Engineer: The target is a YbjN domain-containing protein from a Chloroflexota bacterium: MLSHLRAQHRAIEKGIKAIDTYLGRVSKGAKLDERGRCRLQYENVGLIVLVIPDHNIVIFKTFINFLPDPASGKLLPLYYHLLDMSDEPETGLAYFAIVAAEELGAEKDIISVETKRPIADISFEEFITCVRAVGEVANRWMERLEKEFEAPRVP

The starting design is a 68-residue minibinder: SWEDYFDRWAGGPDDDEDSPSASYVLLRRARRAGRLARTSRDPRERRRALRRYYALLLKLYFGIDLLR

A model of the two together, with the target as the first chain:
Amino acid sequence: MLSHLRAQHRAIEKGIKAIDTYLGRVSKGAKLDERGRCRLQYENVGLIVLVIPDHNIVIFKTFINFLPDPASGKLLPLYYHLLDMSDEPETGLAYFAIVAAEELGAEKDIISVETKRPIADISFEEFITCVRAVGEVANRWMERLEKEFEAPRVP
Amino acid sequence: SWEDYFDRWAGGPDDDEDSPSASYVLLRRARRAGRLARTSRDPRERRRALRRYYALLLKLYFGIDLLR
């Protein structure tokens, strides 16, 4: 039905405008670019906000560490640890993910910290909670993963 | 740098249809068609723009390709 299609489109456009406003509140001059992306800095970590309208999601994402050398013996302990940490309350809305080297043009897969929310009806409180959750977890673990699992930091 | 990895992950200026950025580009095309449908002084252009607007929305939100 055309009326449902228009209503969905309006909700997405309203949410995108809200996100643009929220970006400006958290960082001077910040707004979505022509591809629906914005770069933020959260302490020592770069953070990306990206909207995907057809899926009704906004993504908050960082790239923090490369996977360690397989010969180190650290891969399996690291994978288990990342899953275990994602189950903890102090990670909040954030979770760890592995991004394939091929998707990035990298030589090694990369560990990301990220979260997602619907675009429609996103509030500033939800928006800032997502930024903080991803940023804090990323900053907390970037150095520790390098030291404890021999996972080099992404520059 | 992390910025380079992000740009490749999200999709660059030569976006393909599978990149995370492709959806937003489609949205922008729909915005342009909608504006043209409302503001053009040529009735035939307004009608074509309106058809394109709804075709783009159907593709964007339902995956239905009517752009041919």

How does it sit on the target?

Analyst: All structures and outcomes here are computed rather than measured, and may not reflect real binding. Binder helix 1 lays W2, Y5, F6 and W9 across the target's strands, around I48, L50 and F63. Helix 2 sets Y24 against target E34, R35 and P53. Helix 3 meets the target's first helix around L5 and H9.

Engineer: True or false: F62I in the binder strengthens binding.

Analyst: False; predicted binding is essentially unchanged. Either side chain on helix 3 rests against target L5, which suggests this contact needs no aromatic ring. The parent sequence, meaning the best design so far, keeps F62.

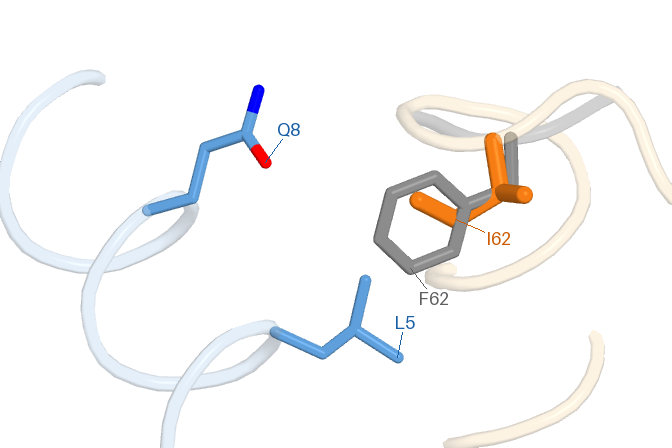
F62I beside target L5 and Q8, with the old side chain gray, the new one orange and target residues blue. Only one of the repeated predictions is pictured each time, with dashes for its possible hydrogen bonds; the text goes by what most predictions agree on, which may be fewer bonds.

Engineer: Does Y61L reduce how well the binder holds on?

Analyst: Yes, the predicted hold is greatly reduced. On helix 3, Y61 contacts target L5, Q8, H9 and I12, and hydrogen-bonds to H9. The mutant cannot be placed reliably, but leucine lacks both ring and hydroxyl, and either could matter.

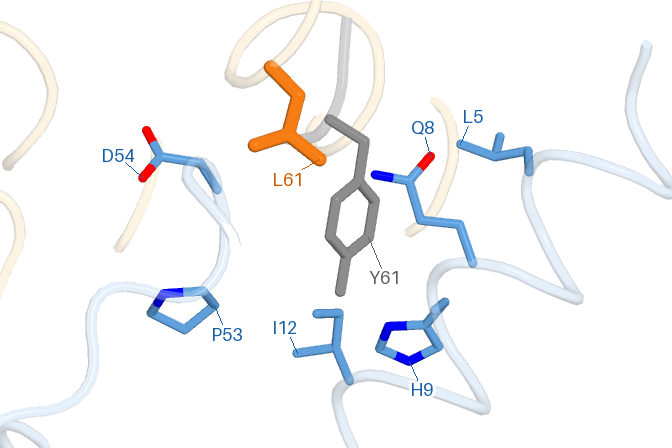
Y61L overlaid on the parent pose, near target L5, Q8, H9 and I12.

Engineer: What's the verdict on S21D, L27Y and R28Y together?

Analyst: Unfavourable, with much weaker predicted binding and no dependable pose. In the parent's helix 2, S21 meets target R35, L27 meets target E13 and P53, and R28 hydrogen-bonds to the backbone of target E34. The loss cannot be assigned to one substitution.

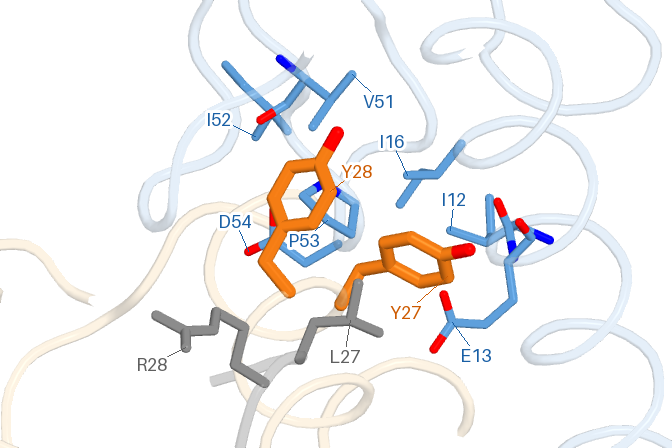
L27Y and R28Y overlaid on the parent pose, near target E13, I16 and P53.

Engineer: Does P20I leave affinity intact?

Analyst: Predicted affinity actually increases. Proline on helix 2 touches target L50, while isoleucine reaches I52 as well. It may cover this hydrophobic strand surface better, or removing proline may relax the backbone. P20I joins the parent sequence.

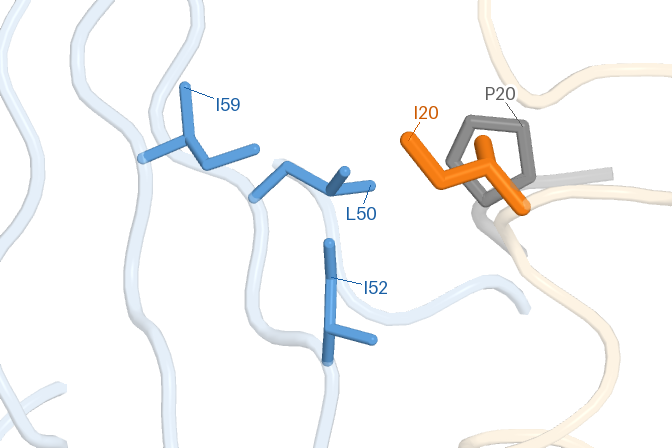
P20I beside target L50, I52 and I59.

Engineer: Does the S21G mutant bind more tightly than the parent sequence?

Analyst: No; modelled binding is weaker. Serine lies against target R35, which glycine hardly reaches, and that lost contact plausibly explains the cost in this parent.

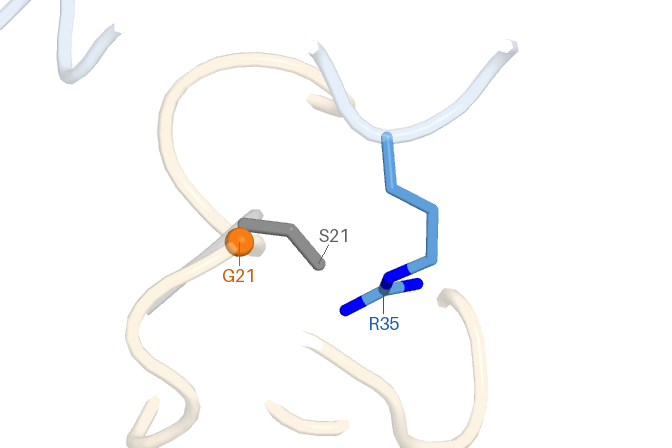
S21G beside target R35.

Engineer: True or false: I20L strengthens binding.

Analyst: True, predicted binding improves. Leucine keeps target L50 but gives up I52, so the contacts don't explain the gain. Its greater preference for helices might contribute. The parent sequence now carries L20.

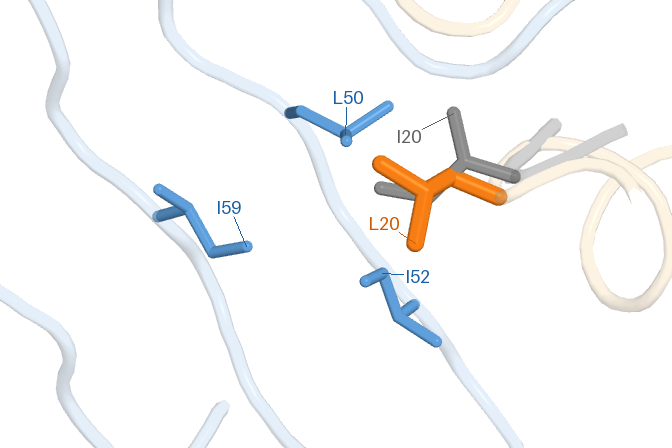
I20L beside target L50, I52 and I59.

Engineer: Do G11F, L20I and L36R together loosen the hold?

Analyst: Yes, the expected hold is far weaker. G11 on helix 1 only grazes target R35 and R37, whereas phenylalanine lies against both. Binder position 20 trades target L50 for I52, and position 36 makes no lasting contact either way. Undoing I20L may account for part of the loss.

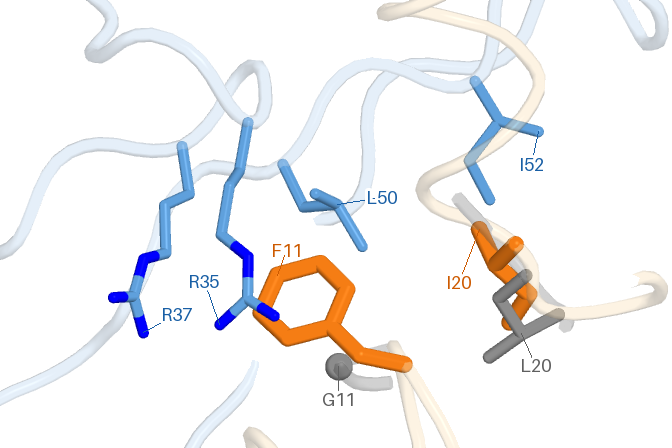
G11F and L20I beside target R35, R37, L50 and I52.

Engineer: What's the verdict on G11F and L20I with F62I?

Analyst: Unfavourable, with far weaker computed binding. Binder F11 reaches target R35, R37 and L50, while I20 again shifts to target I52. Binder I62 keeps target L5 but loses M1, which F62 touches in this parent. Both mutants pairing F11 with I20 fare badly, perhaps because the two fit poorly around the same patch.

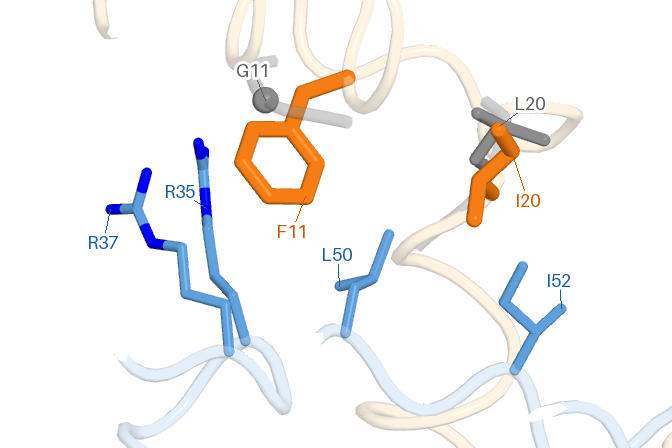
G11F and L20I near target R35, R37, L50 and I52.

Engineer: Do L27W, L36R and F62I leave affinity intact?

Analyst: No, predicted affinity drops. Tryptophan keeps leucine's contacts with target E13 and P53 and adds H9 and I16. Binder R36 finds no stable partner on the target, and I62 loses target M1. This mutant cannot separate their effects.

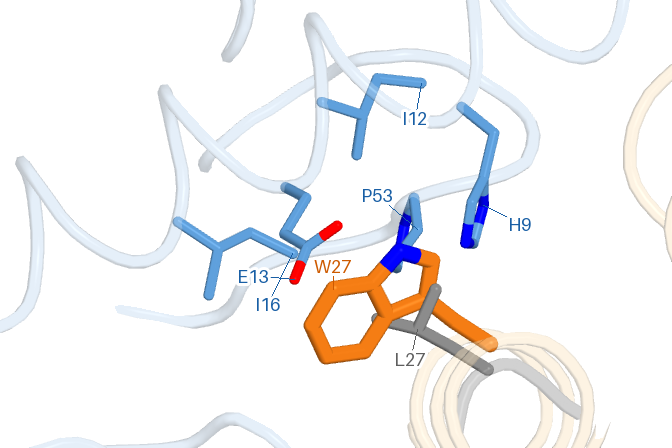
L27W among target H9, E13, I16 and P53.

Engineer: Does L27W alone bind more tightly than the parent sequence?

Analyst: No; modelled binding is much weaker. The ring again adds target H9 and I16, but binder S21 loses its hydrogen bond to target R35, and S23 no longer nestles against target D54. The bulk may displace helix 2, so touching more residues need not mean fitting better.

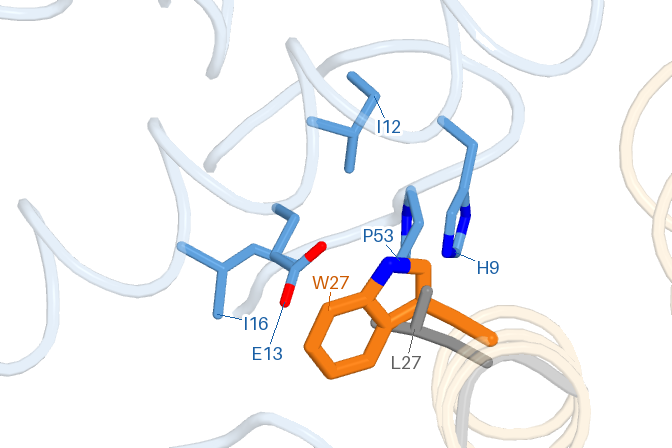
L27W beside target H9, E13, I16 and P53.

Engineer: True or false: combining L20I, L27W and F62I strengthens binding.

Analyst: False; predicted binding gets weaker. Binder I20 touches target L50 and I52, W27 makes the same broad contacts, and I62 retains only target L5. The drop is smaller than with L27W alone, for reasons the contacts don't reveal.

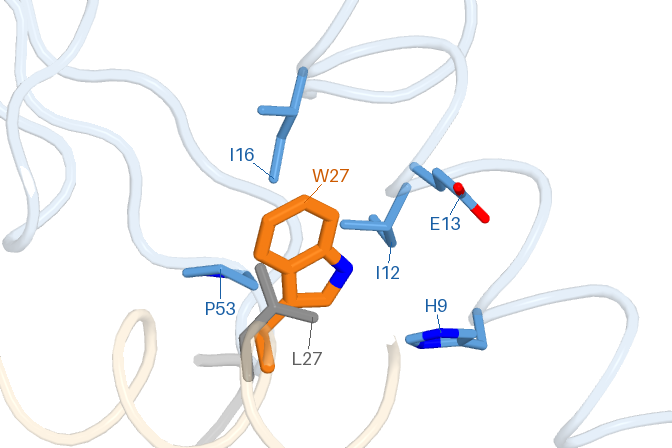
L27W near target H9, I12, E13, I16 and P53.

Engineer: With L20 in place, does S21G reduce the hold?

Analyst: Yes, the predicted hold is reduced. Here serine both touches and hydrogen-bonds to target R35, while glycine only skims it. Binder S19 picks up a hydrogen bond to that arginine, apparently without making up the difference.

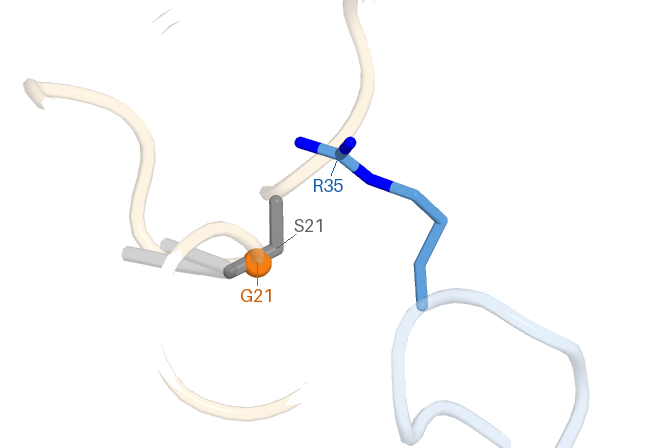
S21G next to target R35.

Engineer: What's the verdict on G11F, L27W and F62I?

Analyst: Unfavourable, with far weaker binding expected. Binder F11 covers target R35 and R37, W27 spreads onto target H9 and I16, and I62 loses target M1. Tryptophan is a suspect, given its effect alone, but the others may contribute.

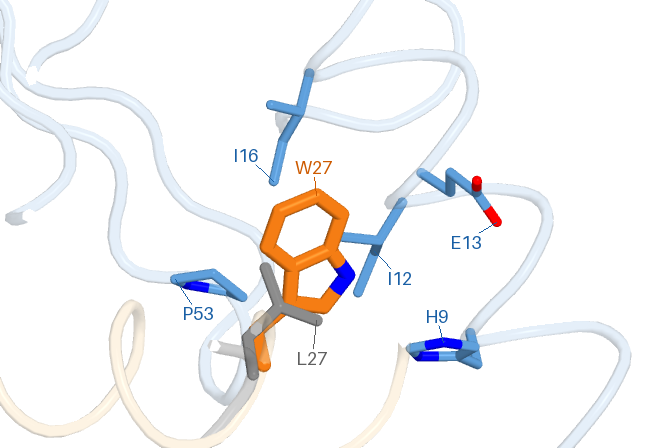
L27W with target H9, E13, I16 and P53.

Engineer: Do A10R, S23L and L27R leave affinity intact?

Analyst: No, predicted affinity drops sharply, and the mutant has no trustworthy pose. Arginines replace nonpolar side chains that touch target L50 and P53, while S23L removes the hydroxyl that bonds to target D54. Any of these could be costly.

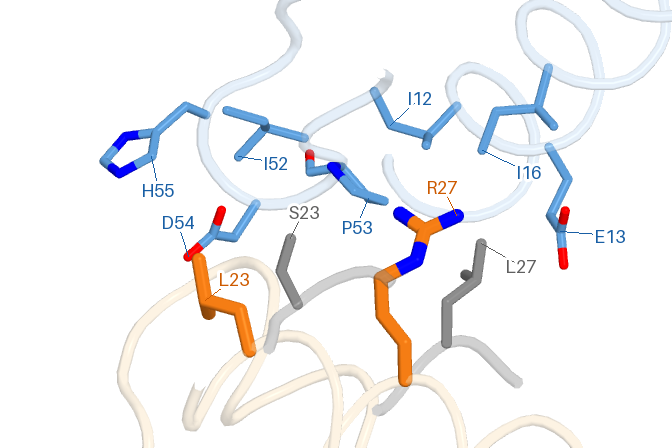
L27R and S23L overlaid on the parent pose, near target E13, P53 and D54.

Engineer: Does the mutant with D14E, L27M and Y54R bind more tightly than the parent sequence?

Analyst: No; computed binding is weaker. In the binder's loop, D14E keeps its charge yet loses the salt bridge to target R35. Methionine keeps target P53 but exchanges E13 for H9 and I16. On helix 3, Y54R gives up target L2 and R6, possibly because the two arginines repel.

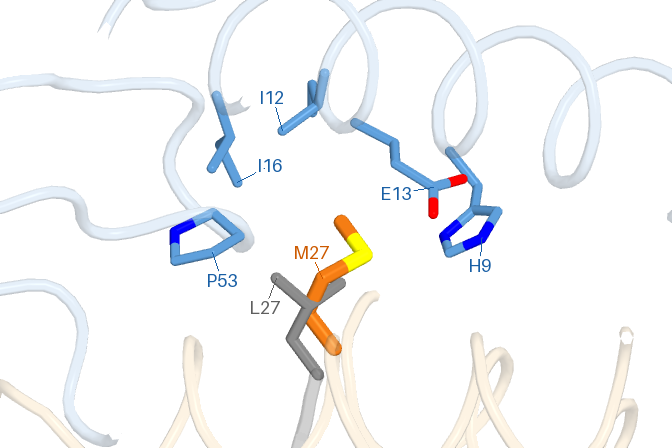
L27M among target H9, E13, I16 and P53.

Engineer: True or false: G11F, L20V and S21G together strengthen binding.

Analyst: True, predicted binding improves. Binder F11 lies against target R35 and R37, V20 only brushes target L50 and I52, and G21 loses the hydrogen bond to target R35. Binder F6 also gains target L50 and K61. S21G alone and the earlier F11 mutants all fare worse, so context seems decisive: smaller residues at 20 and 21 may let the ring settle. All three enter the parent sequence.

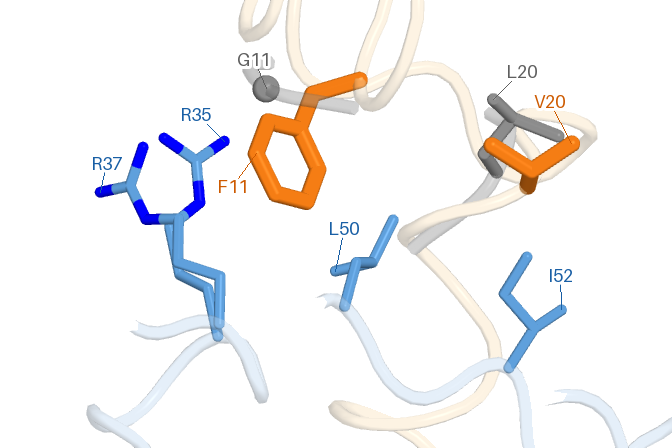
G11F and L20V beside target R35, R37, L50 and I52.

Engineer: Does R8M reduce the hold?

Analyst: Yes, the modelled hold is reduced. Both side chains on helix 1 touch target L104, so the contacts offer little explanation. Arginine's positive charge may suit nearby target E103.

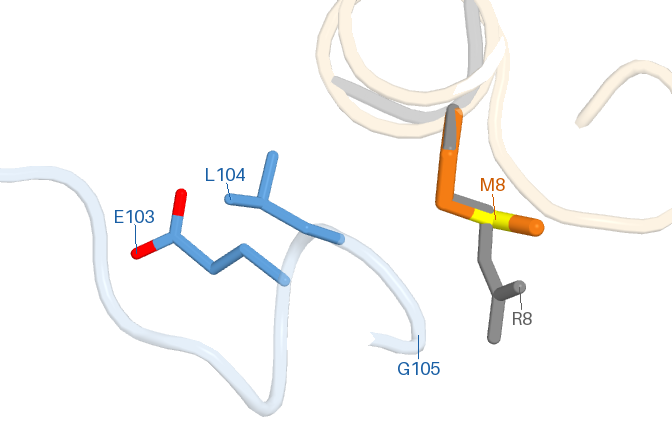
R8M beside target E103, L104 and G105.

Engineer: What's the verdict on E3D, V20N and L57F?

Analyst: Unfavourable, with much weaker predicted binding and no reliable placement. E3D shortens a side chain that forms a salt bridge with target R39. V20N puts a polar group by target L50 and I52, and L57F adds bulk where leucine meets target L5 and H9. Which matters most is unresolved.

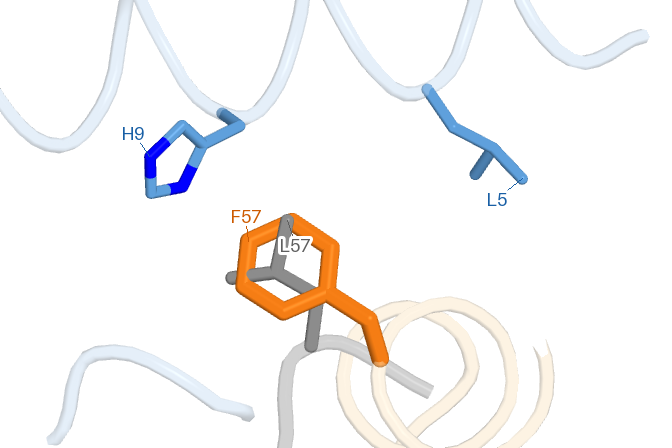
L57F overlaid on the parent pose, near target L5 and H9.

Engineer: Do W2F, Y54F and L57A leave affinity intact?

Analyst: No, expected affinity falls steeply. Binder F2 keeps the backbone hydrogen bond to target P155 and gains R39, but loses T62 and V154. On helix 3, F54 lets go of target L2 and R6, and A57 of target L5 and H9. Trimming all three probably weakens two separate parts of the interface.

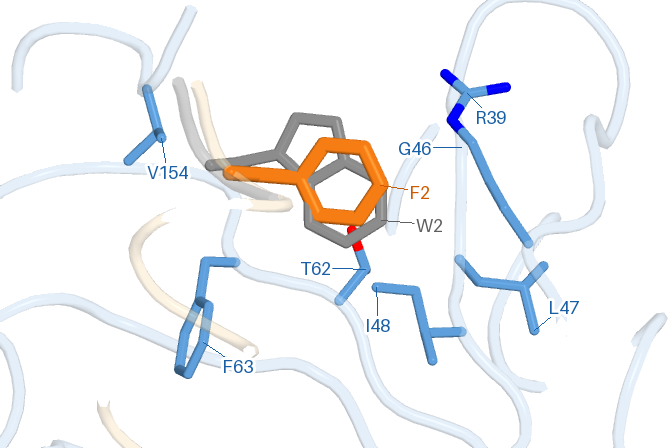
W2F among target R39, I48, T62 and V154.

Engineer: Which design is best overall?

Analyst: The one carrying G11F, P20V and S21G relative to the start. It is predicted to bind far better than the starting design, with a confidently modelled interface: SWEDYFDRWAFGPDDDEDSVGASYVLLRRARRAGRLARTSRDPRERRRALRRYYALLLKLYFGIDLLR

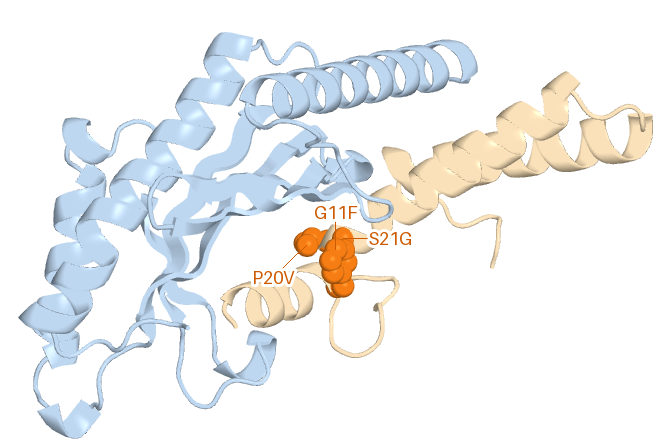
The final complex, with the target pale blue, the binder pale orange and side chains that differ from the start as orange spheres.

Engineer: What does this target want from a binder?

Analyst: The predictions favour a helix 1 with aromatics at 2, 5, 6 and 9 over the target's strands, and acidic E3 and D7 facing target R39 and R37, though this rests mainly on contacts. At binder position 8, arginine beats methionine.

On helix 2, the favoured design has S23 hydrogen-bonding to target D54, Y24 covering a broad patch, and R28 and R31 meeting target E34 and E13. Leucine is preferred at 27: tryptophan alone is costly, and every other mutant replacing it also fares worse. Binder positions 11, 20 and 21 are best chosen together. With G11, the predictions favour L20 and S21, while F11 comes out ahead only alongside V20 and G21.

On helix 3, they favour Y61 against target H9, supported by Y54 and L57, while position 62 accepts either phenylalanine or isoleucine in the starting design. They argue against replacing Y61 with leucine, trimming several large contact residues at once, or adding bulk merely to touch more of the target.